Designing an antibody Fv against the sulfurtransferase TusA

The target was TusA, a small sulfur-carrier protein, with this sequence: MLSPVTIAKEIDARGSFCPGPLMELIRTVRSAAVGDVIAVLSSDPGSVKDIPAWVAKANHELVALEDVGGDAKRFIVRKTH

The binder was an antibody Fv, which began as: VH: QVQLQESGPGLVAPSQSLSITCTVSGFSHTPLNANWVRQPPGKGLEWLGMIYSGGKTYYNSALKSRLSISKDNSKSQVFLKMNSLHTDDTARYYCARYGTLFQHYWGQGTTLTVSS VL: DIVLTQSPASLSASVGETVTITCRASGNVKHNLAWYQQKQGKSPQLLVYSADFLMDGVPSRFSGSGSGTQYSLKINSLQPEDFGSYYCQHLGKKQRTFGGGTKLEIK

Modelled complex:
Amino acid sequence: MLSPVTIAKEIDARGSFCPGPLMELIRTVRSAAVGDVIAVLSSDPGSVKDIPAWVAKANHELVALEDVGGDAKRFIVRKTH
Amino acid sequence: QVQLQESGPGLVAPSQSLSITCTVSGFSHTPLNANWVRQPPGKGLEWLGMIYSGGKTYYNSALKSRLSISKDNSKSQVFLKMNSLHTDDTARYYCARYGTLFQHYWGQGTTLTVSS
Amino acid sequence: DIVLTQSPASLSASVGETVTITCRASGNVKHNLAWYQQKQGKSPQLLVYSADFLMDGVPSRFSGSGSGTQYSLKINSLQPEDFGSYYCQHLGKKQRTFGGGTKLEIK
Repeated sequence: MLSPVTIAKEIDARGSFCPGPLMELIRTVRSAAVGDVIAVLSSDPGSVKDIPAWVAKANHELVALEDVGGDAKRFIVRKTH
Repeated sequence: QVQLQESGPGLVAPSQSLSITCTVSGFSHTPLNANWVRQPPGKGLEWLGMIYSGGKTYYNSALKSRLSISKDNSKSQVFLKMNSLHTDDTARYYCARYGTLFQHYWGQGTTLTVSS
Repeated sequence: DIVLTQSPASLSASVGETVTITCRASGNVKHNLAWYQQKQGKSPQLLVYSADFLMDGVPSRFSGSGSGTQYSLKINSLQPEDFGSYYCQHLGKKQRTFGGGTKLEIK
């Protein structure tokens, strides 16, 4: 059974496109505490590659990627350091 | 290796229309998006408009009535159309795009001269 | 549309000096501002995104700062390769307007 994940901040970037959703995530993670979980909503097809690639490059954790209706996805990221 | 190459007519008379094609190569896994930017000789950069991966377009409001941007994903091409040309439209025209992780690509640009 | 006003329009400086270029927006751009360098005869190159994040490979002598409507690019200890033109750009949802540019010349 998965434990509930507490979202410290949720960013609604739907209606924005590359590089907007990633810029919002990066700025939010910069100001977050280590261990915080951040969610980003994006309807940009480019975010499907862009956000996971940055999370991997920055050595953070992609906790989940969820379909949230329409063409939108929710990216759940944990700041690990 | 991603490359952008603009191709256009070079010389066009006033009141005619411009069509410029931006061909993208080395770009098989990232949704196609582009910005169009121009630079008159000796002047600064002017953003003309953009097309997002999903096809939505936005334009510089001062030029919107004369501009059309479209794309053909199967040919990896983005198109700029500008109507009712004036000599002030003489400039180098660039296409540019964002890739993954802020990779930012510009073509070399193509020069348009609007002259009688 | 957002209008970006850069100052100064041109600037002469010596190698080793520190220079600051400013970009004032006609409305709050919420750190959605980029800085570009354009060397003569070349296409522009992205230096800074989201107001103060440096692109990989950009020397640490470059720094961006600002918020709201006021933004700056600072170059410490100017090097010969830094001369050229600099542009700010609003990376908005519906518009991506450039500032008027700053030409940085060797004194």

Every structure and effect described here came from a computational prediction of the complex, and none was measured. Binder residues carry H: or L: for the heavy or light chain, target residues have no prefix, and numbering is sequential along each chain.

The site on TusA combined a loop containing F17, C18 and P19 with two helical stretches. One offered hydrophobic L22, M23 and I26 beside positively charged R27 and R30, while the other included D50, A53, W54 and K57. In the starting design, CDR-H3 reached both stretches, CDR-H2 lay against F17, and the light chain covered M23 and the arginines. Each mutant was made from, and compared with, the best design so far, called the baseline.

The first mutant was H:Y98G/L:S50P. In CDR-H3, H:Y98 had rested on P19, while L:S50 in CDR-L2 had only grazed M23. Predicted binding was greatly reduced, and the Fv could not be placed reliably on the target. Glycine removes a ring and loosens the backbone, whereas proline restricts it, so either substitution could have disturbed its loop.

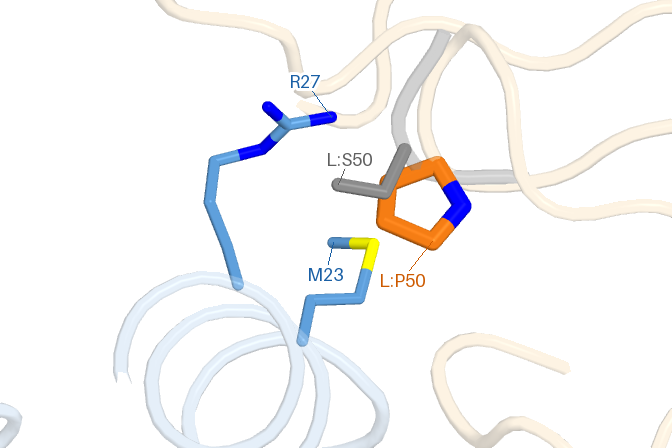
L:S50P is overlaid on the baseline pose near M23 and R27, with the old side chain gray, the new one orange and target residues blue. Each close-up shows one of several predicted models, with close polar atoms joined by dashes; a bond that most other predictions lack is treated as absent in the text.

H:F102N replaced a CDR-H3 phenylalanine that lay against P19, L22, M23 and I26. The calculation strongly disfavored it and gave no dependable pose. A small polar amide is probably a poor substitute for a ring on such a hydrophobic patch.

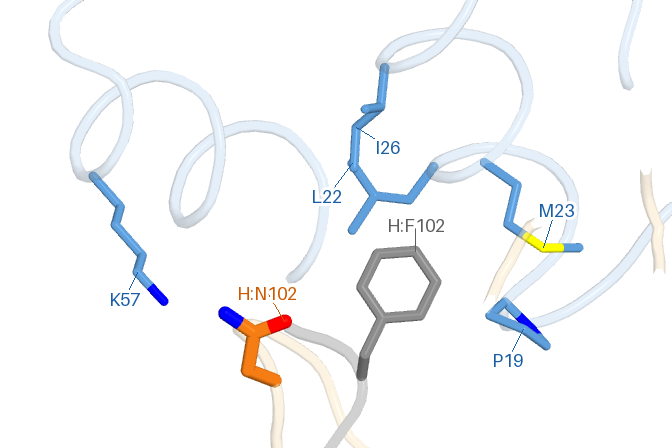
H:F102N is overlaid on the baseline pose with P19, L22, M23, I26 and K57.

H:P31Y/H:F102Y changed the same phenylalanine along with a CDR-H1 proline that had no consistent target contact. This mutant was predicted to bind much more weakly, and its placement was uncertain. Burying a hydroxyl in the hydrophobic patch may have been costly, but losing the proline could also have reshaped CDR-H1.

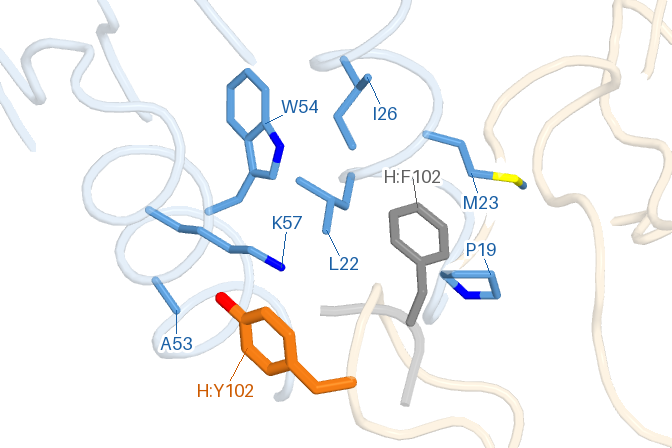
H:F102Y is superimposed on the baseline pose among target residues including P19, L22, M23 and I26.

H:S53Y enlarged a CDR-H2 serine that just reached D44. Predicted binding was improved, and the mutant became the baseline. The tyrosine lay across D44, P45 and G46, suggesting that it covered surface the serine was too short to use.

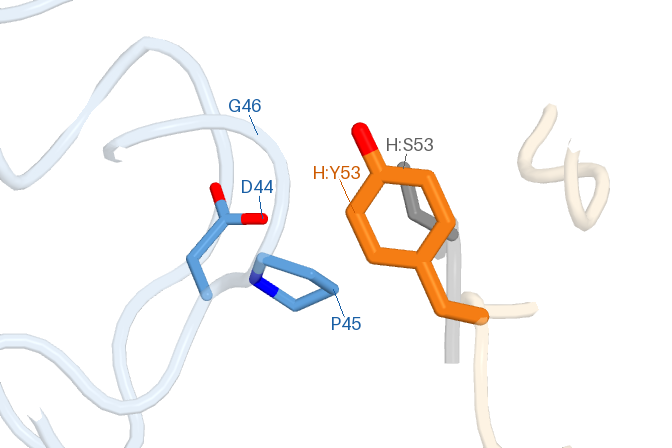
H:S53Y is shown with D44, P45 and G46.

H:Y53M then exchanged that ring on D44, P45 and G46 for a flexible side chain. Predicted binding was essentially unchanged, so tyrosine stayed. Methionine kept P45 and G46 but not D44, and elsewhere L:K93 met G15. Reaching this surface seemed to matter more than being aromatic.

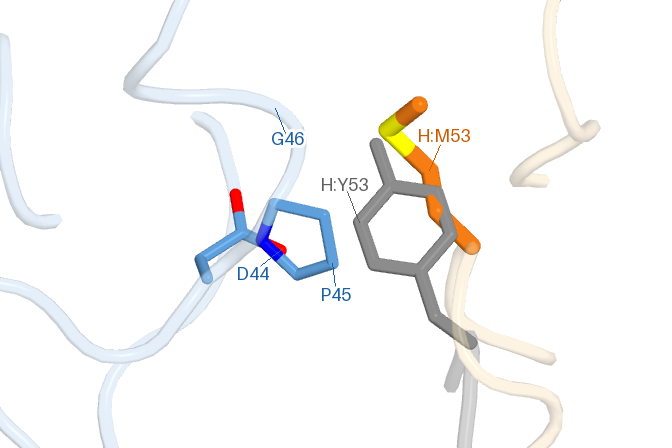
H:Y53M is shown beside D44, P45 and G46.

L:F53W enlarged the CDR-L2 ring that sat against I26, R27 and R30. The predicted effect was strongly negative, with no trustworthy pose. An aromatic ring can lie along the nonpolar stems of arginines, but the larger indole may not have fitted this space.

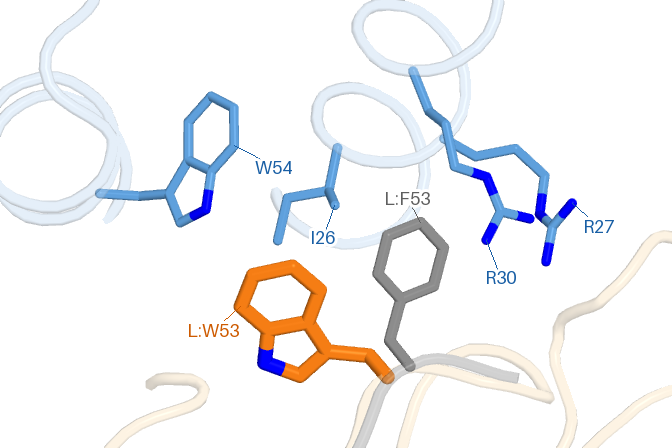
L:F53W is overlaid on the baseline pose near I26, R27, R30 and W54.

L:Y49T shortened a framework residue that touched I26. It was computed to be highly unfavorable. Threonine only brushed P19 and M23, and L:F53 lost its contact with R27, although H:Y98 gained one with C18. The tyrosine may have both covered the target and supported the neighboring CDR-L2.

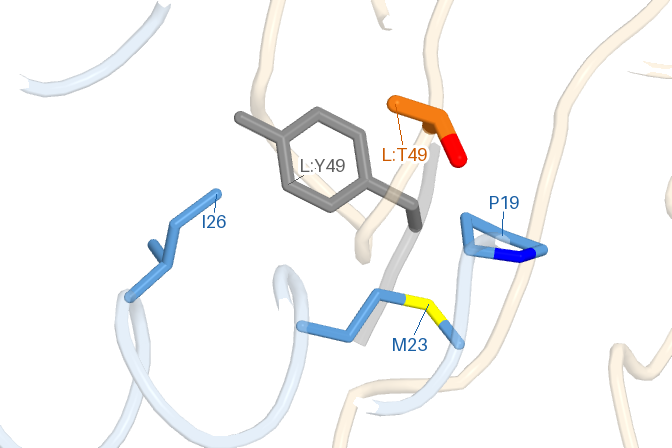
L:Y49T is shown with P19, M23 and I26.

L:Y49F removed just the hydroxyl from that same tyrosine beside I26. Predicted binding was reduced. The phenylalanine contacted P19, L22, M23 and I26, but the Fv shifted: despite new contacts elsewhere, H:Y98 lost P19, and H:F102 lost P19 and L22. Keeping the ring apparently cost less than removing it, while the hydroxyl may have helped maintain the original arrangement.

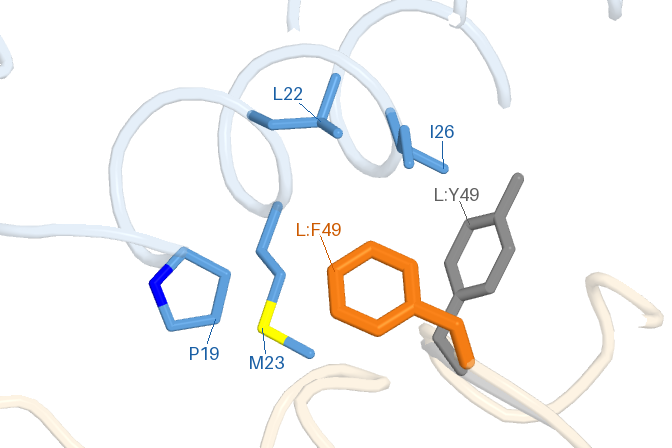
L:Y49F is shown near P19, L22, M23 and I26, with the old binder overlaid on the new pose.

L:F53G deleted the side chain that met I26, R27 and R30. Much weaker binding was predicted, and no reliable arrangement emerged. Lost packing and a more flexible loop were both plausible causes.

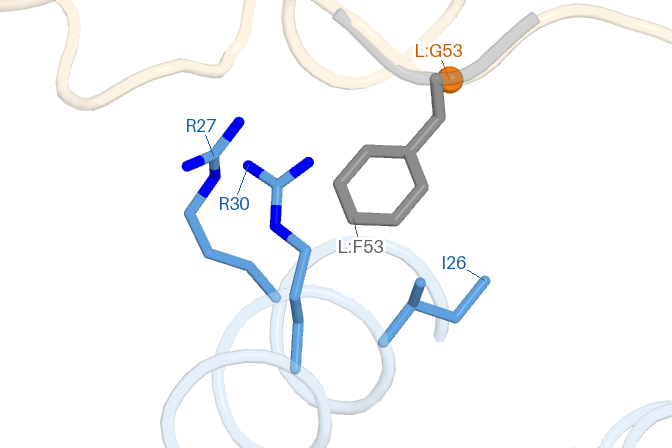
L:F53G is superimposed on the baseline pose with I26, R27 and R30.

H:Y98W/H:L101H altered the tyrosine on P19 and a leucine that touched A53 and W54 while its backbone hydrogen-bonded to D50. The pair was disfavored by the calculation. Tryptophan reached C18 as well as P19, but histidine kept only A53, losing W54 and the hydrogen bond. Those losses offered a likely explanation, although neither substitution was tested alone.

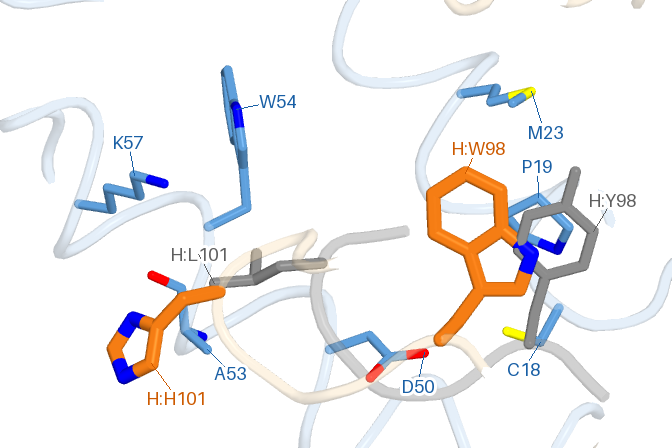
H:Y98W/H:L101H is shown with target residues including C18, P19, D50, A53 and W54.

L:D52E lengthened a CDR-L2 aspartate that formed salt bridges with R27 and R30. The predicted effect was negative. Glutamate paired only with R30, and the pose shifted, drawing H:F102 off P19, M23 and I26 and onto A53 while CDR-L1 gained contacts with the arginines. Since the charge was the same, the reach of the carboxylate probably mattered.

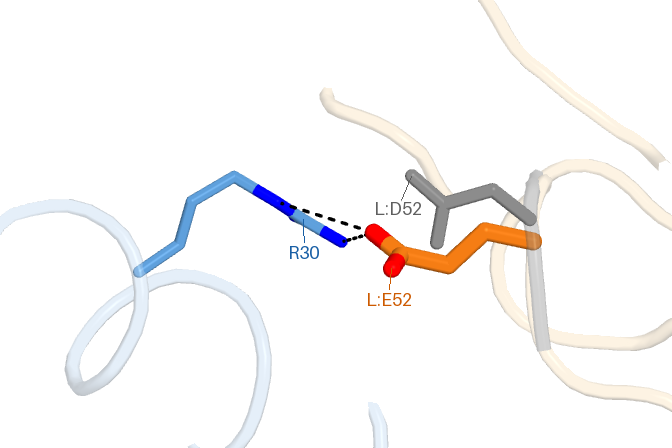
L:D52E is shown beside R30, with the old binder overlaid on the new pose.

H:Y52S trimmed a CDR-H2 tyrosine that leaned on F17. The mutant was predicted to bind more tightly and became the baseline, now carrying H:Y52S/H:S53Y. Serine still touched F17, H:M50 joined it there, H:Y53 reached C18, and L:K93 met G15. Removing bulk may have let the target loop settle closer to the surrounding binder residues.

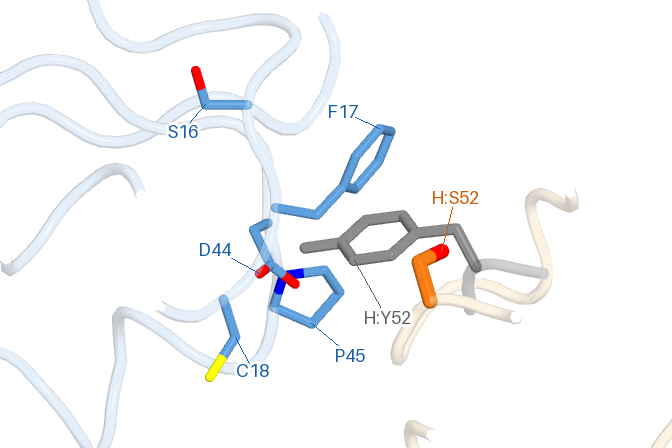
H:Y52S is shown with S16, F17, C18, D44 and P45.

L:F53Y added a hydroxyl to the ring against I26, R27 and R30. Predicted binding stayed about the same, and phenylalanine was retained. Tyrosine kept I26 and R30 and hydrogen-bonded to R30, but no longer rested on R27, so the gain and loss may have cancelled.

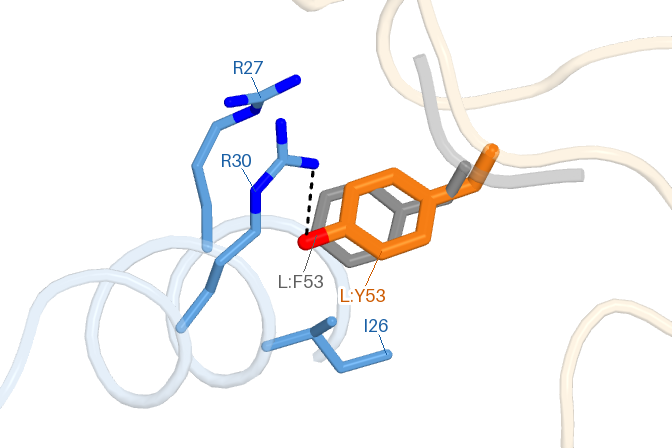
L:F53Y is shown with I26, R27 and R30.

L:F53L put a branched aliphatic side chain in place of that ring on I26, R27 and R30. This was computed to be unfavorable. Leucine held I26 and R30 but not R27, and H:Y53 lost P45. Taken together, the substitutions here suggested a preference for a flat ring about the size of phenylalanine.

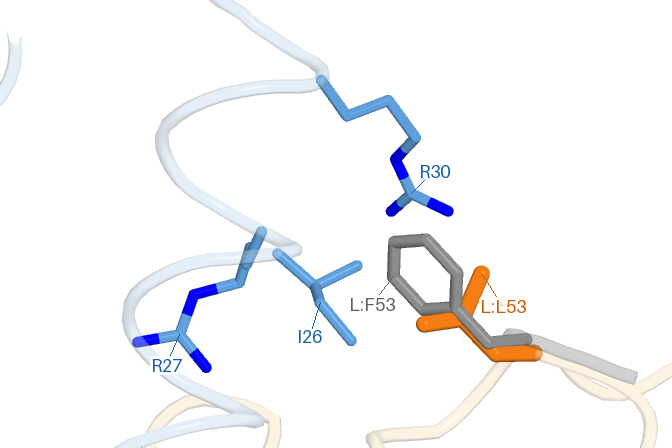
L:F53L is shown beside I26, R27 and R30.

H:G99A/H:H104F changed a CDR-H3 glycine that skimmed C18 and D50 and a histidine with no persistent target contact. The calculation favored the pair, and both were carried into the baseline. Alanine made no lasting contact, while phenylalanine settled on P19. Both H:Y98 and H:T100 now touched D50, with H:Y98 also forming a hydrogen bond to it. Extra hydrophobic cover, a firmer loop, or both could have been responsible.

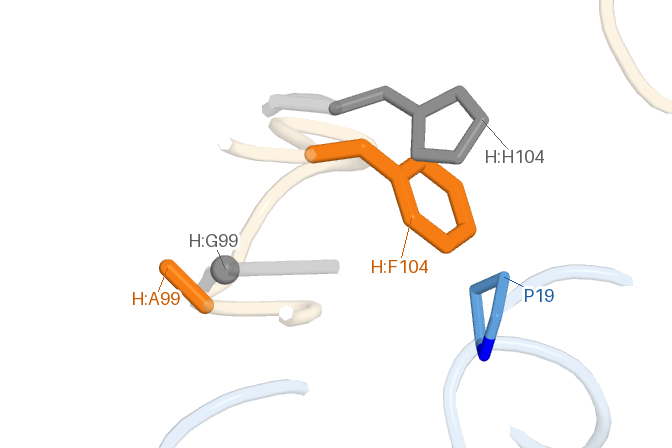
H:G99A/H:H104F is shown with P19.

L:Y49R/L:D56N replaced the framework tyrosine, by now only in glancing contact with I26, and an aspartate that formed a salt bridge with K57. Predicted binding was sharply reduced, and the pose was unresolved. Adding a positive charge near hydrophobic surface and neutralizing the partner of K57 could each have hurt, and their effects could not be separated.

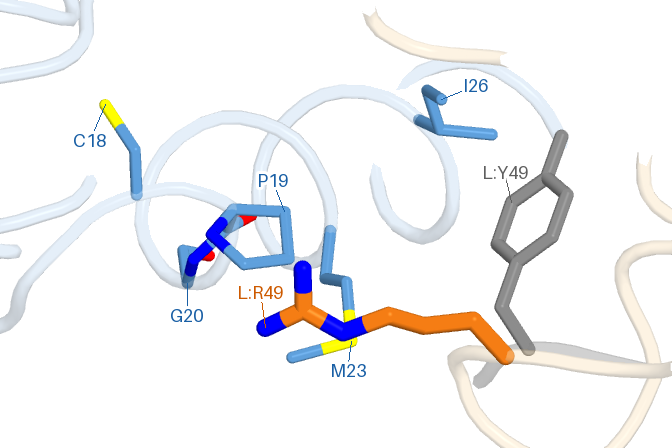
L:Y49R is overlaid on the baseline pose near C18, P19, G20, M23 and I26.

The best design overall carried H:Y52S/H:S53Y/H:G99A/H:H104F and the original light chain. It was predicted to bind much more tightly than the start, with a confidently modelled interface. Its sequence was: VH: QVQLQESGPGLVAPSQSLSITCTVSGFSHTPLNANWVRQPPGKGLEWLGMISYGGKTYYNSALKSRLSISKDNSKSQVFLKMNSLHTDDTARYYCARYATLFQFYWGQGTTLTVSS VL: DIVLTQSPASLSASVGETVTITCRASGNVKHNLAWYQQKQGKSPQLLVYSADFLMDGVPSRFSGSGSGTQYSLKINSLQPEDFGSYYCQHLGKKQRTFGGGTKLEIK

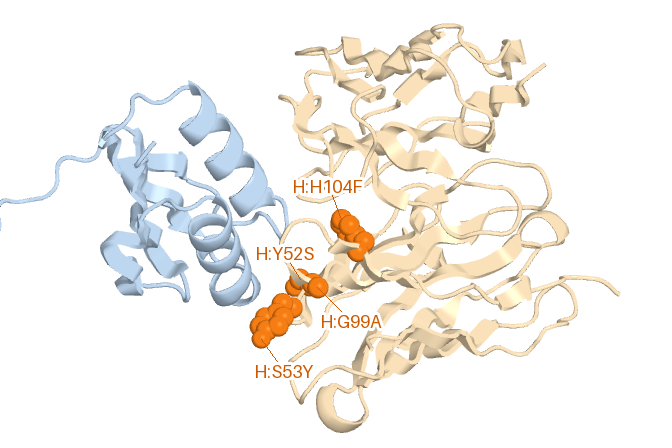
The final complex shows TusA in pale blue and the binder in pale orange, with side chains that differ from the start as orange spheres.

For this site, the predictions favored a hydrophobic center supplied by CDR-H3: H:F102 on P19, L22, M23 and I26, H:L101 on A53 and W54, and the rings of H:Y98 and H:F104 on P19. Polar contacts bordered it, with H:Y98 and the H:L101 backbone hydrogen-bonded to D50, and L:R96 to the backbone of F17 and C18. In CDR-H2, they favored a small residue at H:52 beside F17. A larger one was preferred at H:53, although that tyrosine was not among the final design's main contacts.

On the light chain, the favored arrangement had tyrosine at L:49, phenylalanine or tyrosine at L:53, a short acidic side chain at L:52 for R27 and R30, and aspartate at L:56 opposite K57. The predictions argued against a small polar residue at H:102, removing the ring or hydroxyl at L:49, tryptophan or loss of the ring at L:53, and even one extra methylene in the acid at L:52.